The target is the type III secretion chaperone SycN from *Pseudoalteromonas*.

Target sequence: MTDWLESSLDGFLAKLGLPMQPWQSSPHLSLQFDGDITCEISVLDSQLMVSFLTPIVLSSQTQVLAYLTKMNPIHFQKGQFFRYHWYQNQAIVQLNLAHEEVTEIALEQAFTALLNESQTIKAL

Starting binder, a 93-residue minibinder: SIIEKLLKLADDIDEAVEEIAKGSGDPNLIKAYVSAFVYEDDDGNEVADVEVGLIVRDKKLAERIKRVIKEVGKKNGFVVEVETFFLAGASNN

Predicted complex (target, then binder):
């Protein structure tokens, strides 16, 4: 993990009012937002994975899963499109960034895009 | 419906992975995200391409979990592709 990557992550977190993180020993961070949206950031060997998780309400489960399975491009290597998953009754919207693409601006843009899409899923 | 089958598949995968994760040193760092793309084949039947994203630290553990996920997929009538993502600092062996 490069110093640039850690600096970009911690610079972005500082804008959220969060302290520097020990990314070398703990390459994962979970952030809880108002409402019930969780953001998870995972530093992987080759990329940064940013995920927004929202609980799937039982009454809308079928609509949410239909959305996730129609919108999901399986080919993550196209990079610019959301990946959609589900895990333990949570809908997940996910973006992956190559390590060299990670900047504070790229993180702000990814956060905004993921949050907007998670709110769309929540409204289903 | 295919959505109901995918729900069952995801539940079965979660159970199997959680059981393996409980036996590991870092159960909270193991995640298996299920994704699927649902479409119609040439005959008009609904089909799903199923992929699991597996986040893990240890390569040997990843191979165990991958095998279990594929067996659960087969039992549920799906060919499941597994993509493994290693947390930074994992061995590249």

Every structure and every effect on binding described here was computed by a prediction model, not measured in a laboratory, so whether any of these designs really binds is unknown.

The first round made one change, G89E, in the loop near the binder's C-terminal end. G89 had only a slight contact with the target's D45. The predicted effect was neutral, and the best design so far stayed as it was. In the model, E89 brushed the target's Q24 and D45 without settling against either. A glutamate beside an aspartate brings two negative charges together, which probably left the longer side chain little to gain.

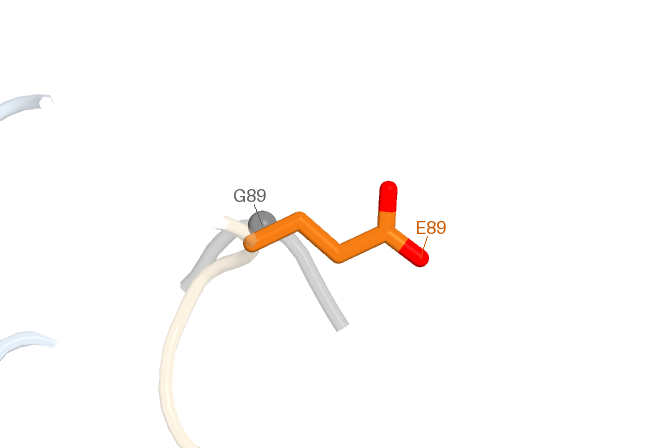
Close-up of G89E, with the old side chain in gray and the new one in orange; no target residue (blue) is close enough to be drawn. Dashes in these pictures mark polar contacts in a single prediction; the text goes by what most predictions agree on, which may be fewer bonds.

The second round tried F37Y, on the binder's first strand. F37 rested against the target's I74, a nonpolar contact. Again the predicted effect was neutral, and F37 was kept. Y37 shifted its contacts to the target's N72 and P73. The aromatic ring was retained and only a hydroxyl added, which may be why so little changed.

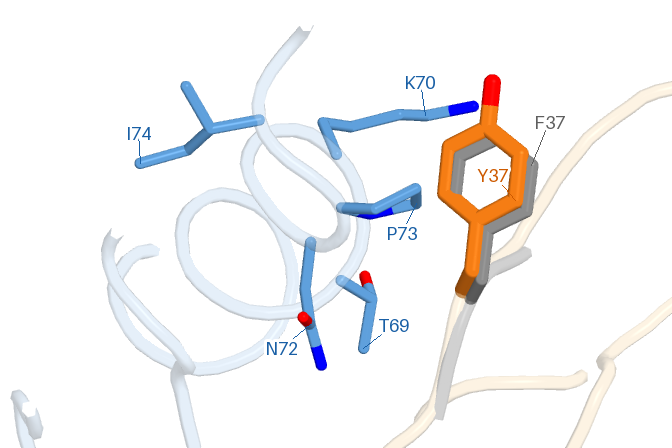
Close-up of F37Y, with target residues T69, K70, N72, P73 and I74.

Next came E51D, on the binder's second strand. E51 lay near the target's I74 and R83 but held neither firmly. Shortening it made no clear difference to predicted binding, so E51 remained. D51 had no steady contact with the target. Aspartate keeps the negative charge but reaches less far, and the contact it gave up was a weak one to begin with.

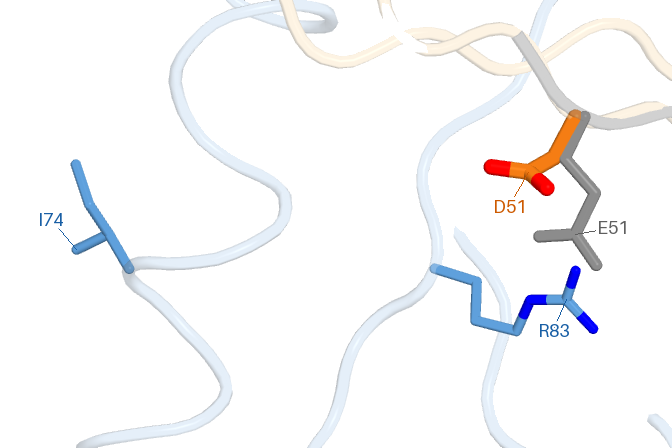
Close-up of E51D, with target residues I74 and R83.

The fourth round combined four changes: L6G, I30A, F85W and A88T. On the binder's first helix, L6 packed against the target's W86. I30, at the start of the first strand, lightly touched the target's Y87. F85, on the third strand, covered the target's L44, Q47 and M49, while A88, in the loop after it, packed on V43 and paired with it backbone to backbone.

The predicted effect was strongly negative, and none of the four was carried forward. G6 kept only a faint contact with the target's L65, and A30 had none that lasted. W85 still packed on L44 and M49, and T88 kept both of A88's interactions with V43. Elsewhere, the binder's A10 and V34 came away from W86, and D14 lost its hydrogen bond to the backbone of the target's Q88. Removing the nonpolar side chain at position 6 is a plausible contributor, but the four changes were never separated.

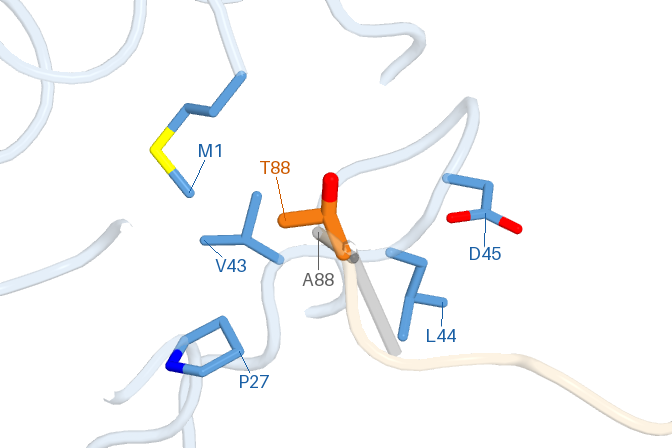
Close-up of A88T, with target residues M1, P27, V43, L44 and D45.

Another four-part round followed: L7M, A10L, F37G and L87M. On the helix, L7 packed on the target's Q61 and L65, and A10 on W86. F37 sat against I74, and L87, in the C-terminal loop, against the target's P27.

Taken together, the predicted effect was neutral, and the best design so far was unchanged. M7 added T62 to its contacts, L10 reached L65 as well as W86, and M87 reached H28 as well as P27. Against that, G37 only grazed the target, the binder's V34 and A36 no longer packed on W86, and the salt bridge from the binder's E83 to the target's R83 disappeared. Nonpolar contacts gained in some places may have offset losses in others, though the combination can't show which change did what.

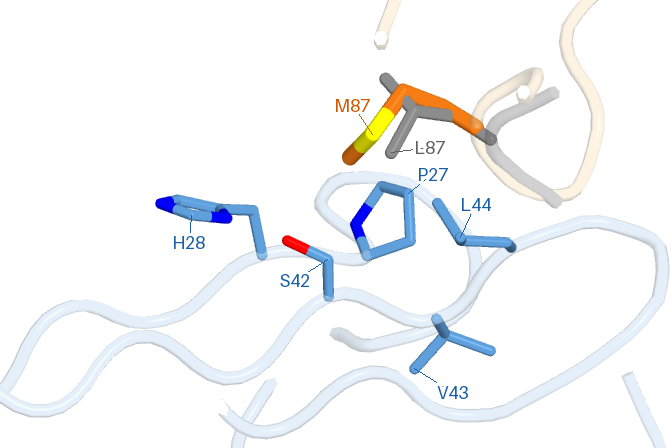
Close-up of L87M, with target residues P27, H28, S42, V43 and L44.

The sixth round changed L6S, Y33I, A36Q and A88R. L6 packed on the target's W86. Y33, in the middle of the first strand, hydrogen-bonded to E40 and lay against H85, Y87 and I92. A36 packed on W86 and made a backbone hydrogen bond to N72, while A88 packed on and paired with V43.

Predicted binding fell sharply, and all four changes were dropped. The binder was now modelled in a different place on the target. There, I33 met T112, S6 and Q36 held nothing steadily, and R88 formed a salt bridge with the target's D34, packed on F33 and D34, and paired with the backbone of Q32. Two nonpolar residues had become polar and another had become charged, which may have weakened the original greasy contact; no single change can be blamed.

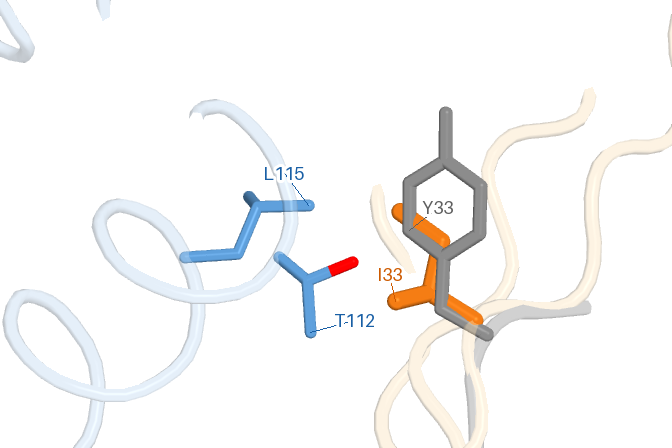
Close-up of Y33I, with the old binder laid onto the new placement and target residues T112 and L115.

Position 51 came up again with E51Y. E51 still had only its loose contacts with the target's I74 and R83. The predicted effect was neutral once more, and E51 stayed. Y51 found no steady partner, although the binder's F37 now packed on the target's N72. With both a shorter acid and a large aromatic ring tolerated here, the position appeared to matter little at this stage.

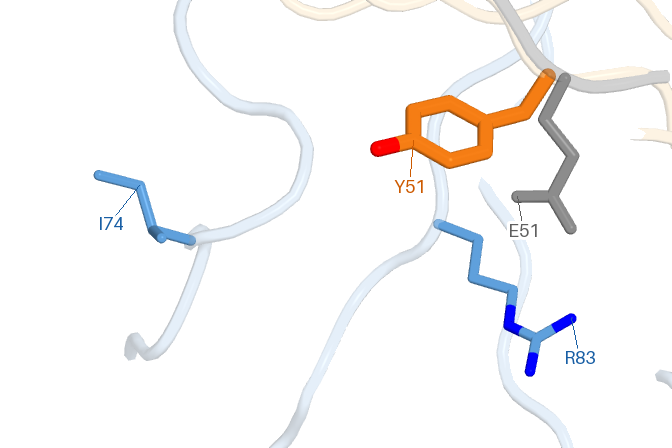
Close-up of E51Y, with target residues I74 and R83.

Round eight grouped E83D, F85V, G89K and A90Y, all toward the binder's C-terminal end. E83 formed a salt bridge with the target's R83, and F85 packed on L44, Q47 and M49. G89 and A90 each made slight contact with D45.

Here the predicted effect was negative, and the best design so far stood. D83 lost the salt bridge, V85 and K89 had no lasting target contact, and the binder's L87 left the target's P27. Y90 did pack on Q24 and S25. Valine is much smaller than phenylalanine, so the loss of nonpolar cover at position 85 probably hurt, but the other three changes may have contributed.

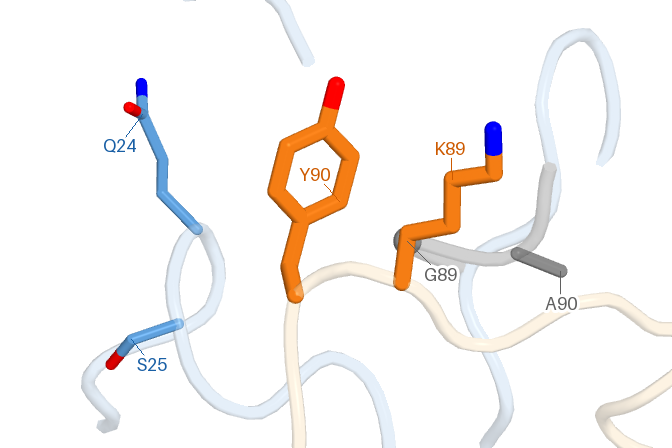
Close-up of A90Y and G89K, with the old binder laid onto the new placement and target residues Q24 and S25.

The ninth round returned to the helix with A10M alone. A10 packed its small side chain on the target's W86. The predicted effect was positive, so A10M was carried forward into a new best design so far. M10 packed on both L65 and W86, and the binder's L7 gained contact with W86, while V34 and A36 gave theirs up. Methionine's longer nonpolar side chain can cover more of this greasy patch than alanine, which is the likely reason.

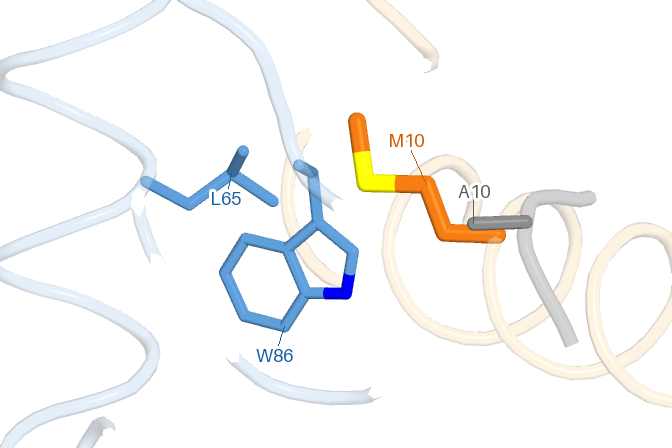
Close-up of A10M, with target residues L65 and W86.

With M10 in place, the next round tried Y33F. Y33 hydrogen-bonded to the target's E40 and packed on H85, Y87 and I92; the change removes only its hydroxyl. The predicted effect was positive, and F33 joined M10 in the best design so far. F33 packed on M49 and H85, and the binder's D14 and A32 now packed on Y87, though K31 no longer did. The hydrogen bond was lost, yet the prediction improved, perhaps because a fully nonpolar ring suits the contact with M49 better.

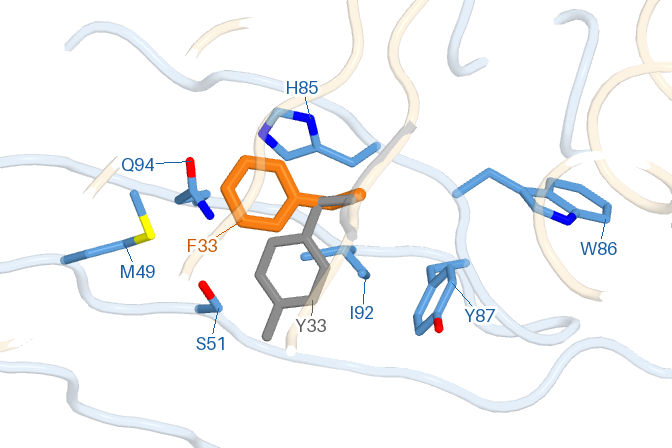
Close-up of Y33F, with target residues M49, S51, H85, W86, Y87, I92 and Q94.

F85I then tested position 85 by itself. In the current design, F85 packed on the target's L44 and M49. The predicted effect was negative, and F85 was retained. I85 held L44 but lost M49. The binder's F33 also left M49 for Y87 and I92, and D14 and A32 lost their packing on Y87. Isoleucine is nonpolar too, so the likely shortfall is the size and aromatic character of the phenylalanine ring.

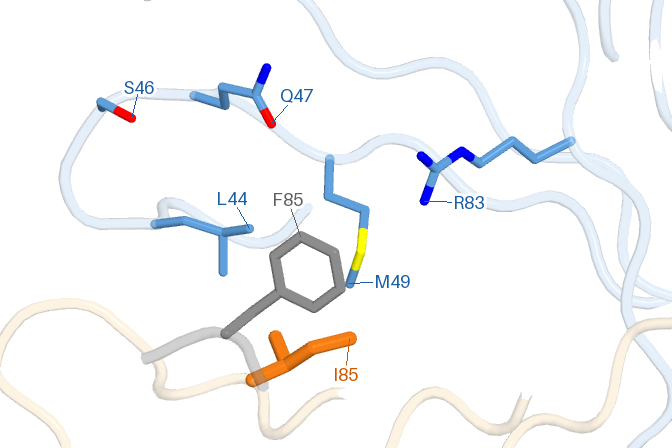
Close-up of F85I, with target residues L44, S46, Q47, M49 and R83.

The following round made P27R in the binder's loop between the first helix and first strand. This is the binder's own P27, not the target's, and it had no steady contact with the target. Predicted binding was essentially unchanged, and the proline was kept. R27 made no steady contact either, which fits a position outside the interface.

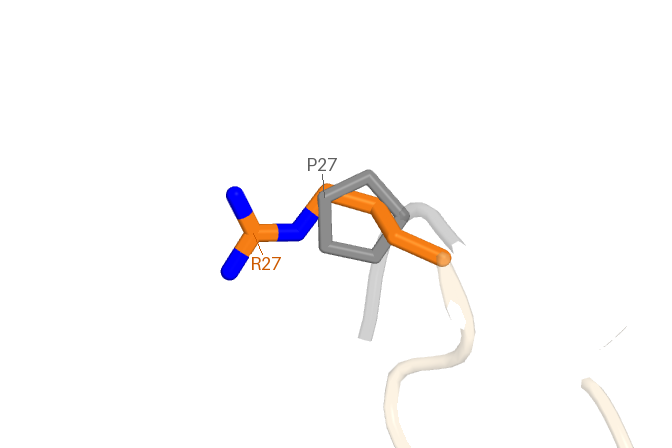
Close-up of P27R; no target residue is close enough to be drawn.

Round thirteen combined K31R, A36P, F86Y and A88N. K31, on the first strand, formed a salt bridge with the target's E40, and A36 lightly touched L68 and T69. F86, on the third strand, paired with D45 through its backbone. A88 packed on V43 and L44 and paired with V43's backbone.

The predicted effect was positive, and all four changes were carried forward together. R31 kept the salt bridge and Y86 the backbone pairing. P36 packed on L65, L68 and T69 and made a backbone hydrogen bond to N72. N88 kept its pairing with V43, packed on M1 and V43, and added hydrogen bonds to the backbone of M1 and to D45. The binder's V17 also packed on Y87, and S35 hydrogen-bonded to H85. Asparagine's polar side chain can form hydrogen bonds that alanine's cannot, a plausible part of the gain, but the credit belongs to the group.

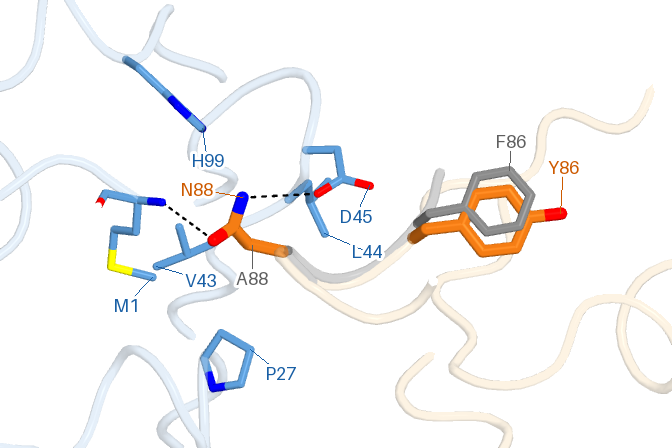
Close-up of A88N and F86Y, with target residues M1, P27, V43, L44, D45 and H99.

V34I came next, on the first strand. V34 paired with the target's W86 backbone to backbone. The predicted effect was neutral, and V34 stayed. I34 kept the same pairing, while the binder's M10 gained contact with L65. Valine and isoleucine are both nonpolar and close in size, so a small effect is unsurprising.

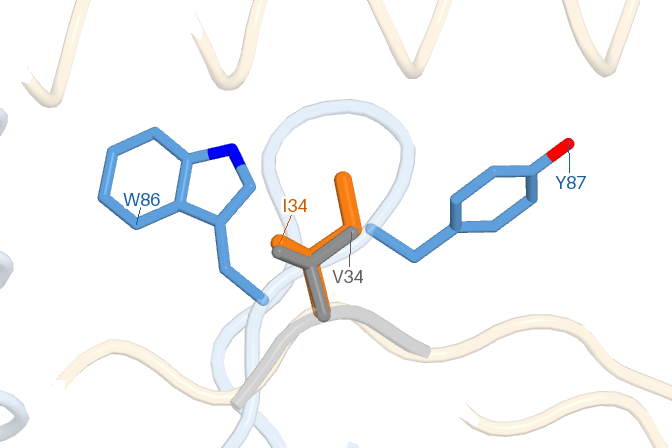
Close-up of V34I, with target residues W86 and Y87.

The fifteenth round joined I30V, A32E, V34L and I55Y. I30 packed on the target's H28, A32 on Y87, and I55, on the second strand, on L44 and M49. V34 paired with the backbone of W86.

The predicted effect was strongly negative, and the four were discarded. V30 only touched Y87 lightly, and Y55 kept M49 but lost L44. E32 still packed on Y87, and L34 kept its pairing and added packing on W86. The binder's D14 and V17 lost Y87, and F85 lost L44. Placing a charged glutamate against an aromatic ring may have been costly, but the contacts don't single out a cause.

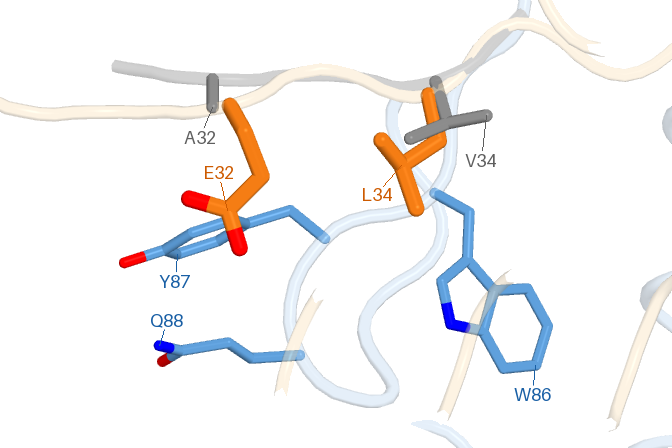
Close-up of V34L and A32E, with target residues W86, Y87 and Q88.

Round sixteen tried F37Y again, now in the improved design. F37 made only light contact with the target's T69, N72 and P73. As before, the predicted effect was neutral, and F37 remained. Y37 lightly touched T69 and P73, and the binder's P36 lost L65. The added hydroxyl found no hydrogen-bonding partner on the target, in keeping with the lack of benefit.

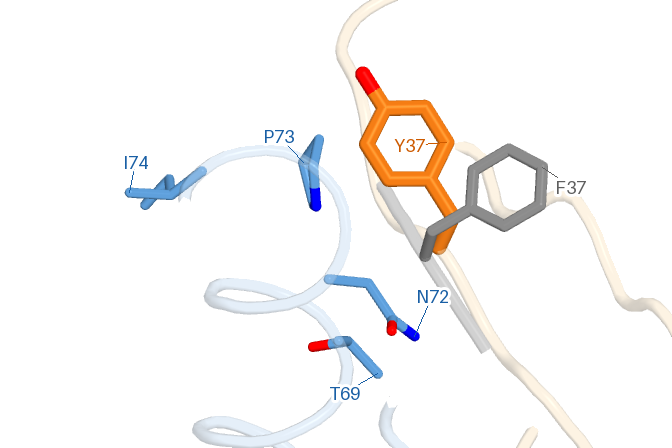
Close-up of F37Y, with target residues T69, N72, P73 and I74.

The best design overall was therefore the one from round thirteen, carrying A10M, Y33F, K31R, A36P, F86Y and A88N. Its predicted improvement over the starting binder was large.

Final binder: SIIEKLLKLMDDIDEAVEEIAKGSGDPNLIRAFVSPFVYEDDDGNEVADVEVGLIVRDKKLAERIKRVIKEVGKKNGFVVEVETFYLNGASNN

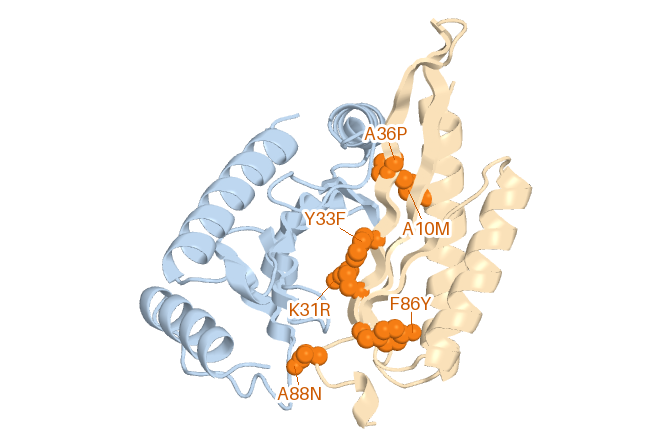
The whole final complex, with the target in pale blue, the binder in pale orange and the side chains that differ from the start as orange spheres.

What this target wants, as far as the predictions go, is a nonpolar helix face against L65 and W86. The binder's I3, L6, L7 and M10 provide it. Methionine at position 10 has the clearest support, since it was tested alone; glycine or serine at position 6 appeared only in groups with strongly negative predictions, so avoiding them is sensible but unproven.

On the strands, the predictions favor phenylalanine at positions 33 and 85, near the target's M49. F33 did better than tyrosine in a direct comparison, and F85 better than isoleucine. Valine and tryptophan at 85 also came in unfavorable groups, but neither was isolated. I55 adds nonpolar contact with L44 and M49, and tyrosine there remains doubtful for the same reason.

Around this nonpolar core, polar groups need matching partners. A positive side chain at 31 can pair with the target's E40, and asparagine at 88 can hydrogen-bond near M1 and D45. Proline at 36 adds packing on L65, L68 and T69. Arginine 31, proline 36, tyrosine 86 and asparagine 88 arrived together, so their separate values are unknown.

Positions 27, 37 and 51 tolerated the single changes tried and seem poor places to seek large gains. The predictions give most reason to avoid shrinking the aromatic side chain at 85, and reason for caution about putting polar or charged residues where the binder meets the target's nonpolar surface.